# Side-chain changes in a minibinder against an NAD-dependent epimerase/dehydratase domain

The target was an NAD-dependent epimerase/dehydratase domain-containing protein, possibly a single domain of it. Its site comprised the edge of a β-strand, a neighbouring helix and the surrounding loops.

Target sequence: MAHVYHSLYGIPVTGLRFFTVYGPWGRPDMAYFSFAHRIAKGLPINVYGRGTPQRDFTYIDDVVSGVVAALALGAEEELFNLGNHRTVTLSHFIAVLEQEMQLAAKKTMTDMAPGDVLATYADIEHARYRLGYEPATTIEVGLRNFVRWYRSTDFEPQFAEDGEWNRAGPTM

Starting 70-residue minibinder: MSELFKKVRDFIKEVLRKFDDDDDEDLMIARFKSPIPLPFNPNGEPVELSLRAKKKGGYIELTVEVRKAR

Backbone model:
Amino acid sequence: MAHVYHSLYGIPVTGLRFFTVYGPWGRPDMAYFSFAHRIAKGLPINVYGRGTPQRDFTYIDDVVSGVVAALALGAEEELFNLGNHRTVTLSHFIAVLEQEMQLAAKKTMTDMAPGDVLATYADIEHARYRLGYEPATTIEVGLRNFVRWYRSTDFEPQFAEDGEWNRAGPTM
Amino acid sequence: MSELFKKVRDFIKEVLRKFDDDDDEDLMIARFKSPIPLPFNPNGEPVELSLRAKKKGGYIELTVEVRKAR
């Protein structure tokens, strides 16, 4: 789609594909955020695929650096992956989150949802070559930054007592 | 950290926060003025970011397209 727009209409298009983006100020219903809140409240977390799925978790500042580089390049009809180039299992992700929060999660293991994929992986070589994209934030550092921010922010009014995000509340 | 970096970060955070994920896939378009001239927008015209969200097993995957706004 992107290359057709540029070729036919002269409109420059740079496509940027994100993977699982995480960090401060994210959506409260994303897994990393929801897990943090539920762990903090002693509520169970739903561990999809019994913790085996592998995901490319990409820290927000690394993604932003790639977007800025793409804007500065001004490429036409190009697509870049702005992932972290490394995957972690959901179990490892949860373990890091527990370590940073110094709390044990109550875990309910479930099977993968229909149509979900076991692994996601970003091939970032094109972005590295063309944009100088160099994601540097490990999951340990990124989750430390997120937990620090989470603890400094009054997000309690945005969640119901059962741990569900009240979408209407985040715009207070 | 540059002013452009902060603007892009704030925009992405705002777009991500505002997504309605009741659909399996959603497309949002947002526009902002760059604080510096860019190849897409040499006179400081707004840039357009089109964000596509796709639900995958309790996760949301995002794709952004960058183009000159019109």

At the start, binder helix 1 lay along target I60, V64, V67 and V68, while binder strand 3 formed backbone hydrogen bonds with target T14, L16 and F18. One binder loop faced target R27 and R167, and another lay near target L71.

No binding measurements entered this work, and every structure and outcome was computed. Each design was made from, and compared with, the best one so far, called the parent.

## The interface loops

The first design changed binder loop residue P39, which rested against target A72 and G74, to lysine. The P39K variant was predicted to bind about as strongly as the parent and was not kept. The lysine only grazed target L73 and G74, suggesting that the proline's contacts had contributed little.

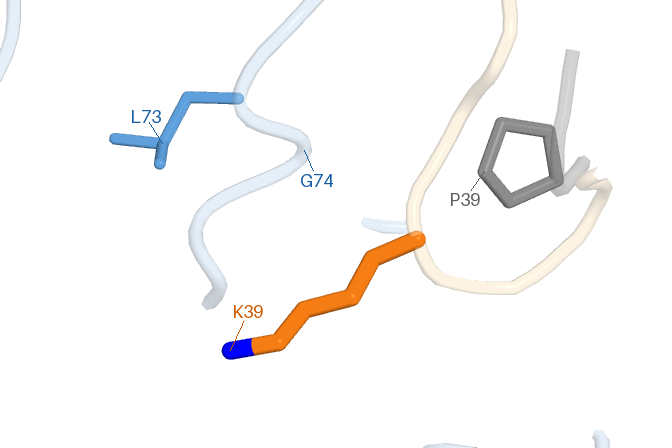
Binder P39K near target L73 and G74, with the old binder laid onto the new pose, the old side chain gray, the new one orange and target residues blue. In every panel, a dashed line is a polar contact in that particular model; the description keeps to bonds found in a majority of the models.

F19L and D21K altered the other binder loop. The F19 backbone had hydrogen-bonded to target R27, and D21 had formed salt bridges with target R27 and R167 while lying close to target D29. Predicted affinity following these changes turned out essentially unchanged, and the parent stayed. In a shifted pose, L19 kept the backbone bond and K21 found no stable partner. Relief of repulsion from target D29 may have offset the lost salt bridges.

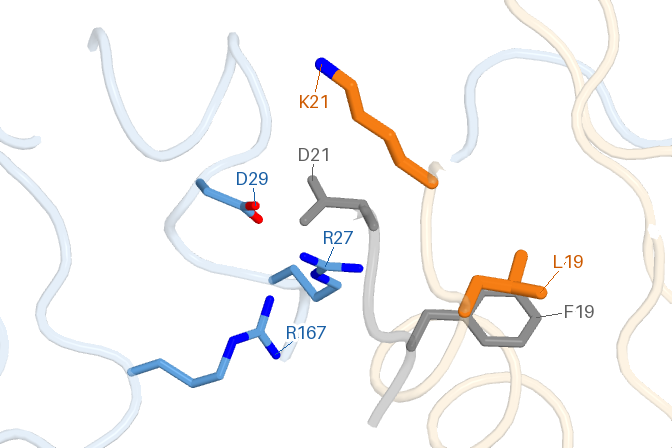
Binder F19L and D21K with target R27, D29 and R167.

## Helix 1, strand 3 and adjoining loops

I12R replaced a binder helix 1 residue that contacted target F18 and I60, and E61N a strand 3 residue that brushed target R17. When both were applied, predicted binding went down sharply, and they were discarded. No reliable pose emerged. A charge forced into a hydrophobic patch was the likely cause, although the two changes were not separated.

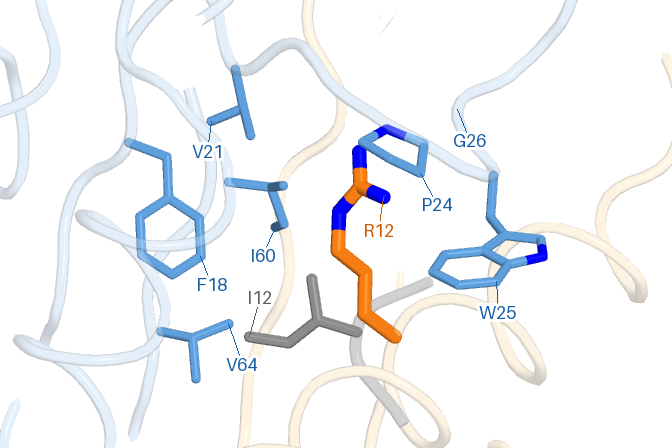
Binder I12R with target residues including F18, W25, I60 and V64.

V8Q put a polar amide where binder V8 had nestled among target V64, V67 and V68. What V8Q did was greatly reduce predicted binding, so it was dropped. The binder could not be placed with confidence, probably because glutamine was too long and too polar for a surface of valines.

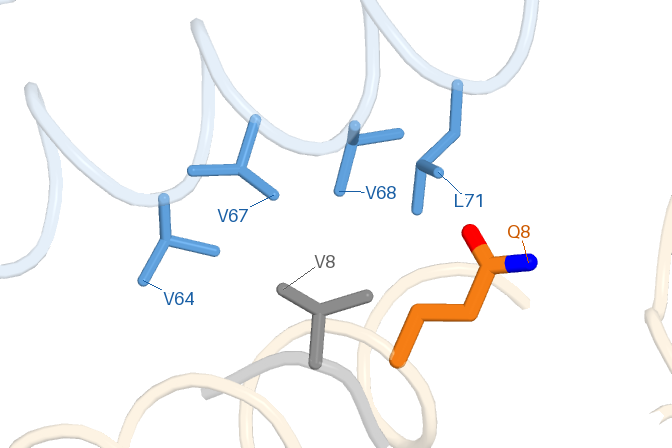
Binder V8Q with target V64, V67, V68 and L71.

The F40P/L62D variant was built from the same parent. Binder F40 had touched target P12, L71 and G74, and binder L62 had met target F18 through both backbone and side chain. Toward the target, it was predicted to be the weaker binder and was set aside. Its pose was uncertain. Aspartate is costly to bury against an aromatic ring, though proline might also have distorted the loop.

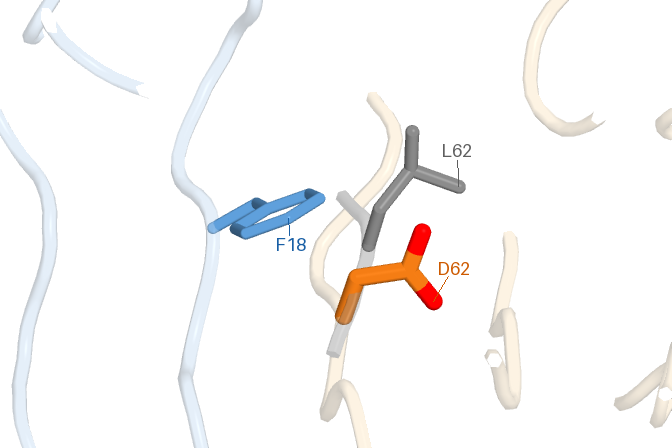
Binder L62D with target F18.

G58R and Y59D lay at the entry to binder strand 3, where G58 had made marginal contact with target Y48, and Y59 with target T20 and R55. Introduced together, they gave a predicted affinity that was roughly conserved, and neither was kept. R58 hydrogen-bonded to target Y48 and lay against target D116, while D59 skimmed target T120. Binder L4 and P39 lost contact with target V68 and G74, respectively, perhaps cancelling any gain.

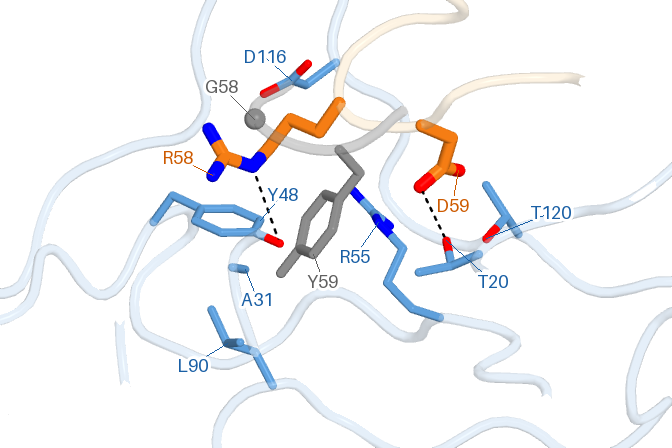
Binder G58R and Y59D with target residues including T20, Y48, R55, D116 and T120.

F5Q and K13R changed binder helix 1, where F5 had covered target D61, V64, S65 and V68, and K13 had leaned on target W25. By prediction, this variant bound about as strongly as the parent, which was retained. The pose shifted, Q5 still reached both valines, and R13 added a hydrogen bond to the target P24 backbone. New bonds, including one from binder Y59 to target R17, may have compensated for the lost ring and a broken salt bridge between binder R9 and target D61.

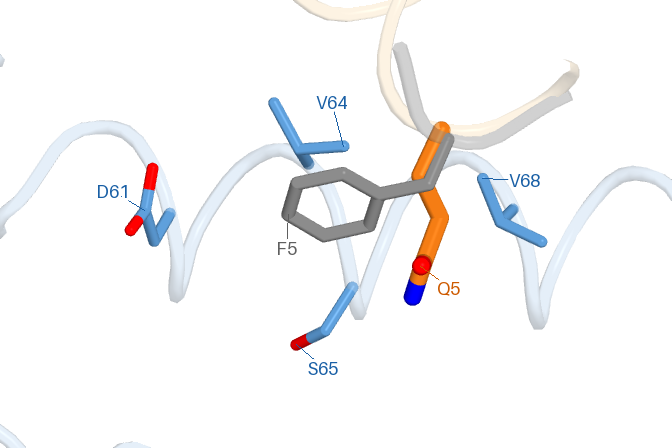
Binder F5Q with target D61, V64, S65 and V68.

L4R was combined with V64I. Binder L4 had touched target V68, while binder V64 had contacted target L16 and F18 and paired with the L16 backbone. Computed affinity turned out about the same, and the pair was not adopted. In a shifted pose, R4 hardly reached the target and I64 paired with target T14. Binder helix 1 gained hydrophobic contacts as the loops lost some of their own interactions, apparently an even trade.

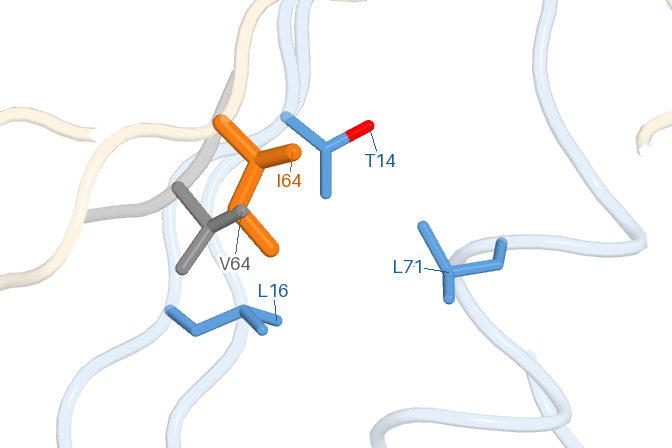
Binder V64I with target T14, L16 and L71, the old binder laid onto the new pose.

## The target helix and its surroundings

L38N and F40L changed two binder loop residues that both lay against target L71, with F40 also reaching target P12 and G74. When they were applied, predicted binding went up, and this design became the parent. Neither new residue held a steady contact. Instead the pose shifted, bringing L49 and L51 of binder strand 2 onto target L71, and binder I60 onto target F18. Releasing the loop plausibly let the binder's sheet settle against the target.

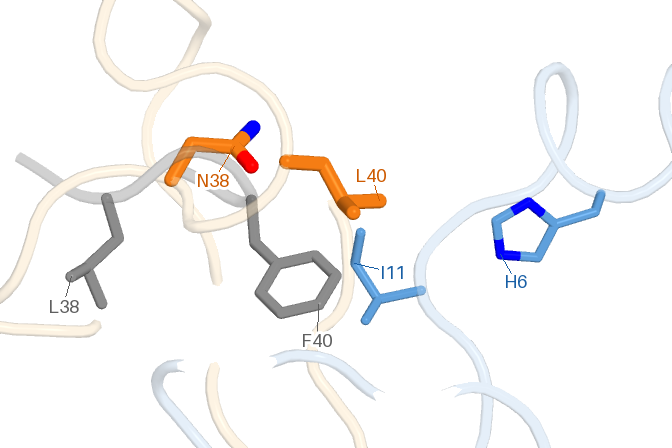
Binder L38N and F40L with target H6 and I11, the old binder laid onto the new pose.

K13E reversed a binder charge beside target W25, and V66L enlarged a strand 3 residue touching target L71. What the pair did was reduce predicted binding, and it was rejected. E13 contacted target W25 and I60, whereas L66 only skimmed target I11 and L71. Leucine may have suited the strand less than valine, or glutamate may have been unfavorable against nonpolar neighbours.

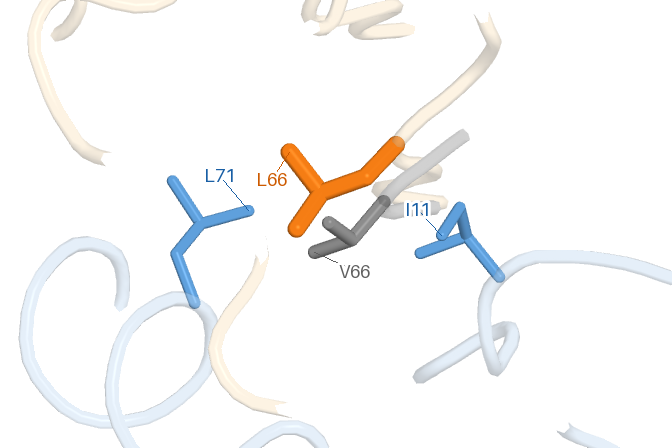
Binder V66L with target I11 and L71.

The L49I variant was built from the parent, in which binder L49 of strand 2 contacted target L71. Toward the target, it was the stronger binder by prediction, and it became the new parent. I49 still touched target L71, while binder V8 lost target V68 and binder D20 lost its salt bridge to target R167. The contacts did not explain the gain, though β-branched isoleucine may have steadied the strand.

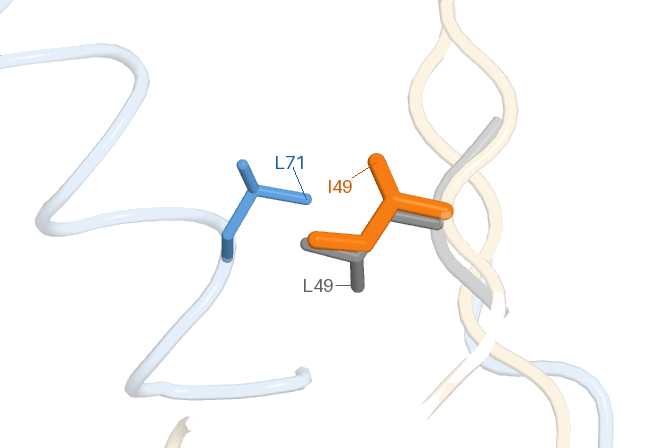
Binder L49I with target L71.

L16A and E65D shortened two binder side chains: L16 in helix 1 had touched target V21, and E65 in strand 3 target I11 and V13. Introduced into the binder, they gave a computed affinity that was largely conserved, and were not carried forward. A16 met target W25 and D65 retained target V13, suggesting that neither position depended on side-chain length.

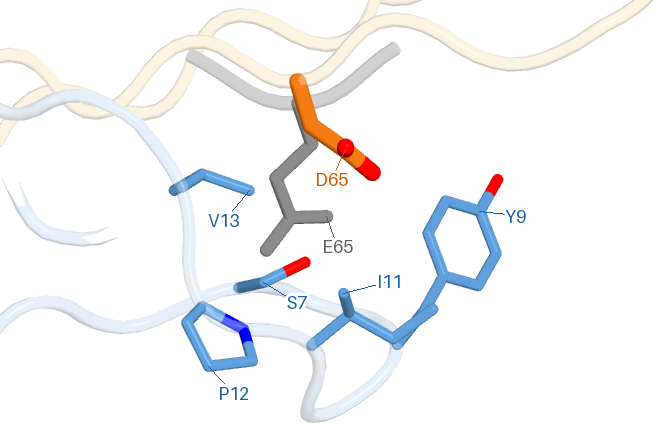
Binder E65D with target residues including I11, P12 and V13.

L4K and R9M both fell in binder helix 1. L4 had contacted target V68, and R9 had stretched across target W25, I60 and V64 while forming a salt bridge with target D61. The variant was predicted to bind far less strongly and was discarded. No trustworthy pose was obtained. Earlier designs had tolerated a charge at position 4 or loss of this salt bridge, so the damage may have come from weakening both sites at once.

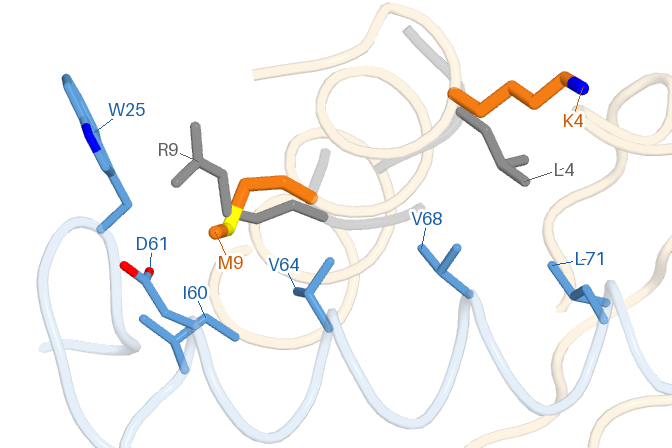
Binder L4K and R9M with target W25, I60, D61, V64, V68 and L71.

L40F restored the original phenylalanine in the binder loop, where L40 by then touched target P12. Modelled affinity following the reversion turned out about unchanged, so leucine stayed. F40 reached target G74 as well as P12, to no evident benefit. This hinted that L38N had mattered more in the earlier loop pair, although the parent had since changed.

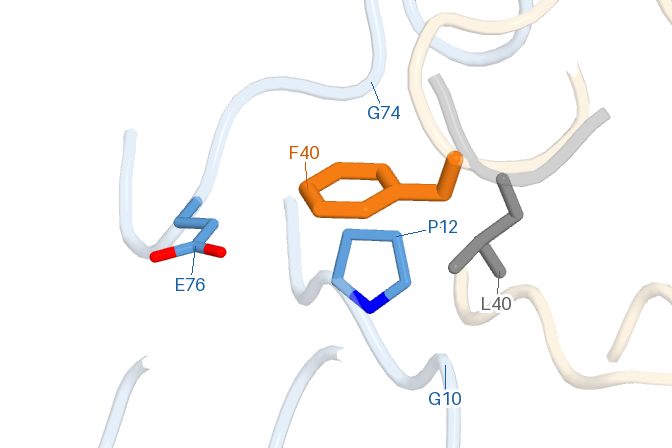
Binder L40F with target G10, P12, G74 and E76.

## The paired strands and their flanks

E61D and V64I changed binder strand 3. E61 had only brushed target L16 and L79, while V64 had paired with the target T14 backbone and contacted target T14 and L71. When both were applied, predicted binding rose, and the design became the parent. Binder D61 formed a salt bridge with target R17, and I64 added contacts with target L16 and A70. Binder V8 and D20 also regained target V68 and R167, respectively. Charge pairing and fuller hydrophobic packing could both have helped, but neither was isolated, and V64I had brought no gain alongside L4R in the starting design.

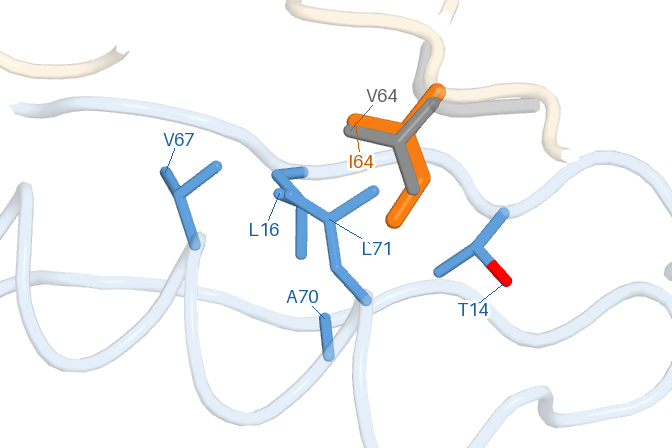
Binder V64I with target T14, L16, V67, A70 and L71.

L62Y enlarged a binder strand 3 residue that had sat among target L16, F18 and V67 and paired with the L16 backbone. What it did was cut predicted binding severely, and leucine was retained. The pose shifted, leaving Y62 with target F18 alone. Binder I60 lost its backbone bond to that residue, and binder D20 its salt bridge to target R27. Tyrosine was probably too bulky for this space and displaced the strand.

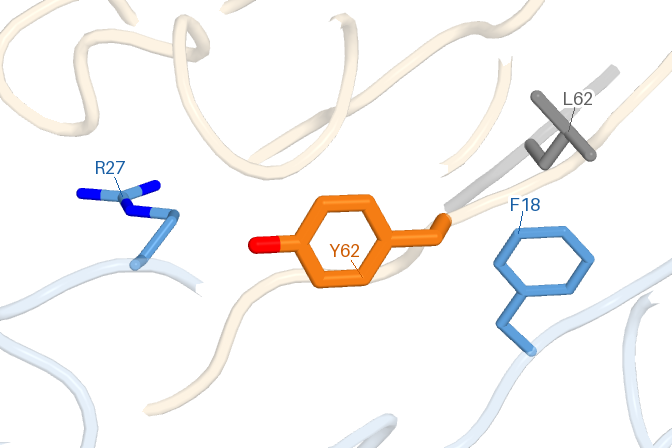
Binder L62Y with target F18 and R27, the old binder laid onto the new pose.

The R9L/L16F variant altered helix 1 of the parent, where R9 had contacted target I60 and V64 and paired with target D61, and L16 had touched target V21. It was the weaker binder in the prediction and was not kept. L9 preserved the nonpolar contacts without the salt bridge, and F16 spread over target F18, V21 and W25. Binder V8 lost target V68, and binder D20 its bridge to target R27. The missing charge, crowding by the ring, or both could have been responsible.

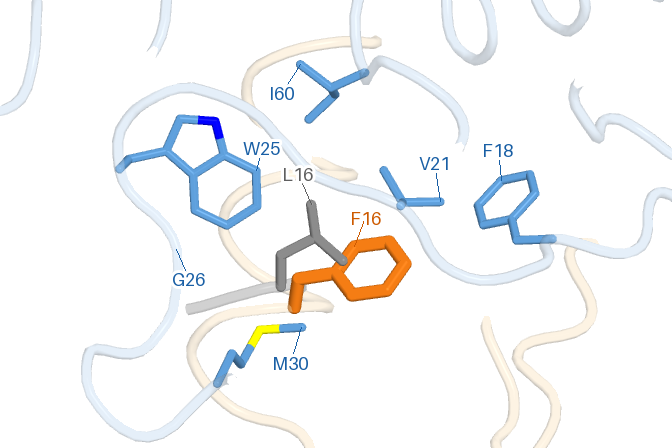
Binder L16F with target residues including F18, V21 and W25.

I49A and E65D trimmed binder I49, which had rested on target L71, and binder E65, which had grazed target H6. Introduced together, they gave a predicted affinity that was severely compromised, and the parent stayed. A49 scarcely reached target L71, while D65 touched target V13 and binder P35 and I36 gained contacts at the end of the target helix. Because E65D had been tolerated alongside L16A, lost bulk at position 49 was the likelier cause.

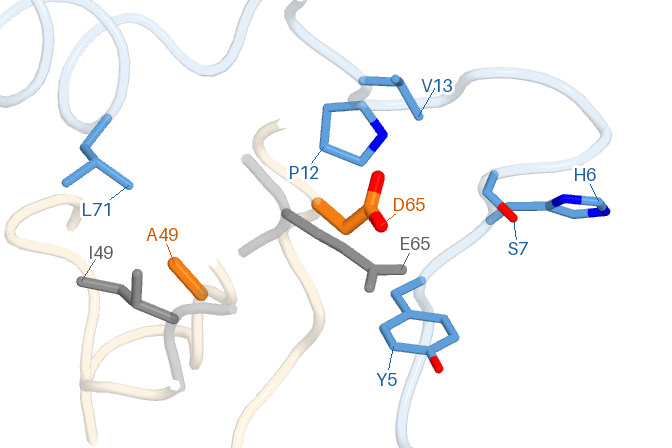
Binder I49A and E65D with target residues including H6, V13 and L71.

## The complete interface

The best design carried L38N, F40L, L49I, E61D and V64I. It was predicted to bind far better than the starting design, and its interface was modelled with confidence.

Final sequence: MSELFKKVRDFIKEVLRKFDDDDDEDLMIARFKSPIPNPLNPNGEPVEISLRAKKKGGYIDLTIEVRKAR

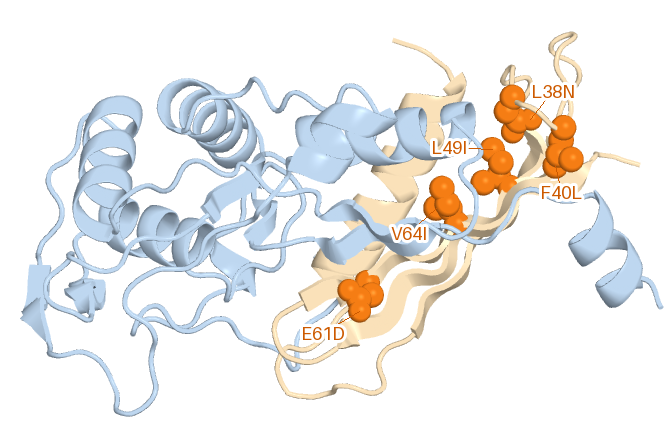
The whole final complex, with the target pale blue, the binder pale orange and side chains that differ from the start as orange spheres.

The predictions favored a binder that paired with the target's strand edge and covered the adjacent hydrophobic surface with aliphatic side chains. Binder I60, L62 and I64 made backbone bonds with target F18, L16 and T14, respectively, while binder V8 and I12 covered the target helix and F18. Against target L71, isoleucine was preferred to leucine at binder position 49, the only gain traced to a single change.

Around this core, the favored design matched charges, placing binder R9 against target D61, binder D61 against target R17, and binder D20 against target R27 and R167. Binder positions 5, 19, 21, 39, 58 and 59 accepted the replacements tried, and extra peripheral contacts did not ensure a gain. The predictions argued against a polar residue at binder position 8 and a bulky tyrosine at 62. Less directly, from paired changes, they argued against burying a charge at 12 or 62, replacing the arginine at 9, or shrinking the side chain at 49.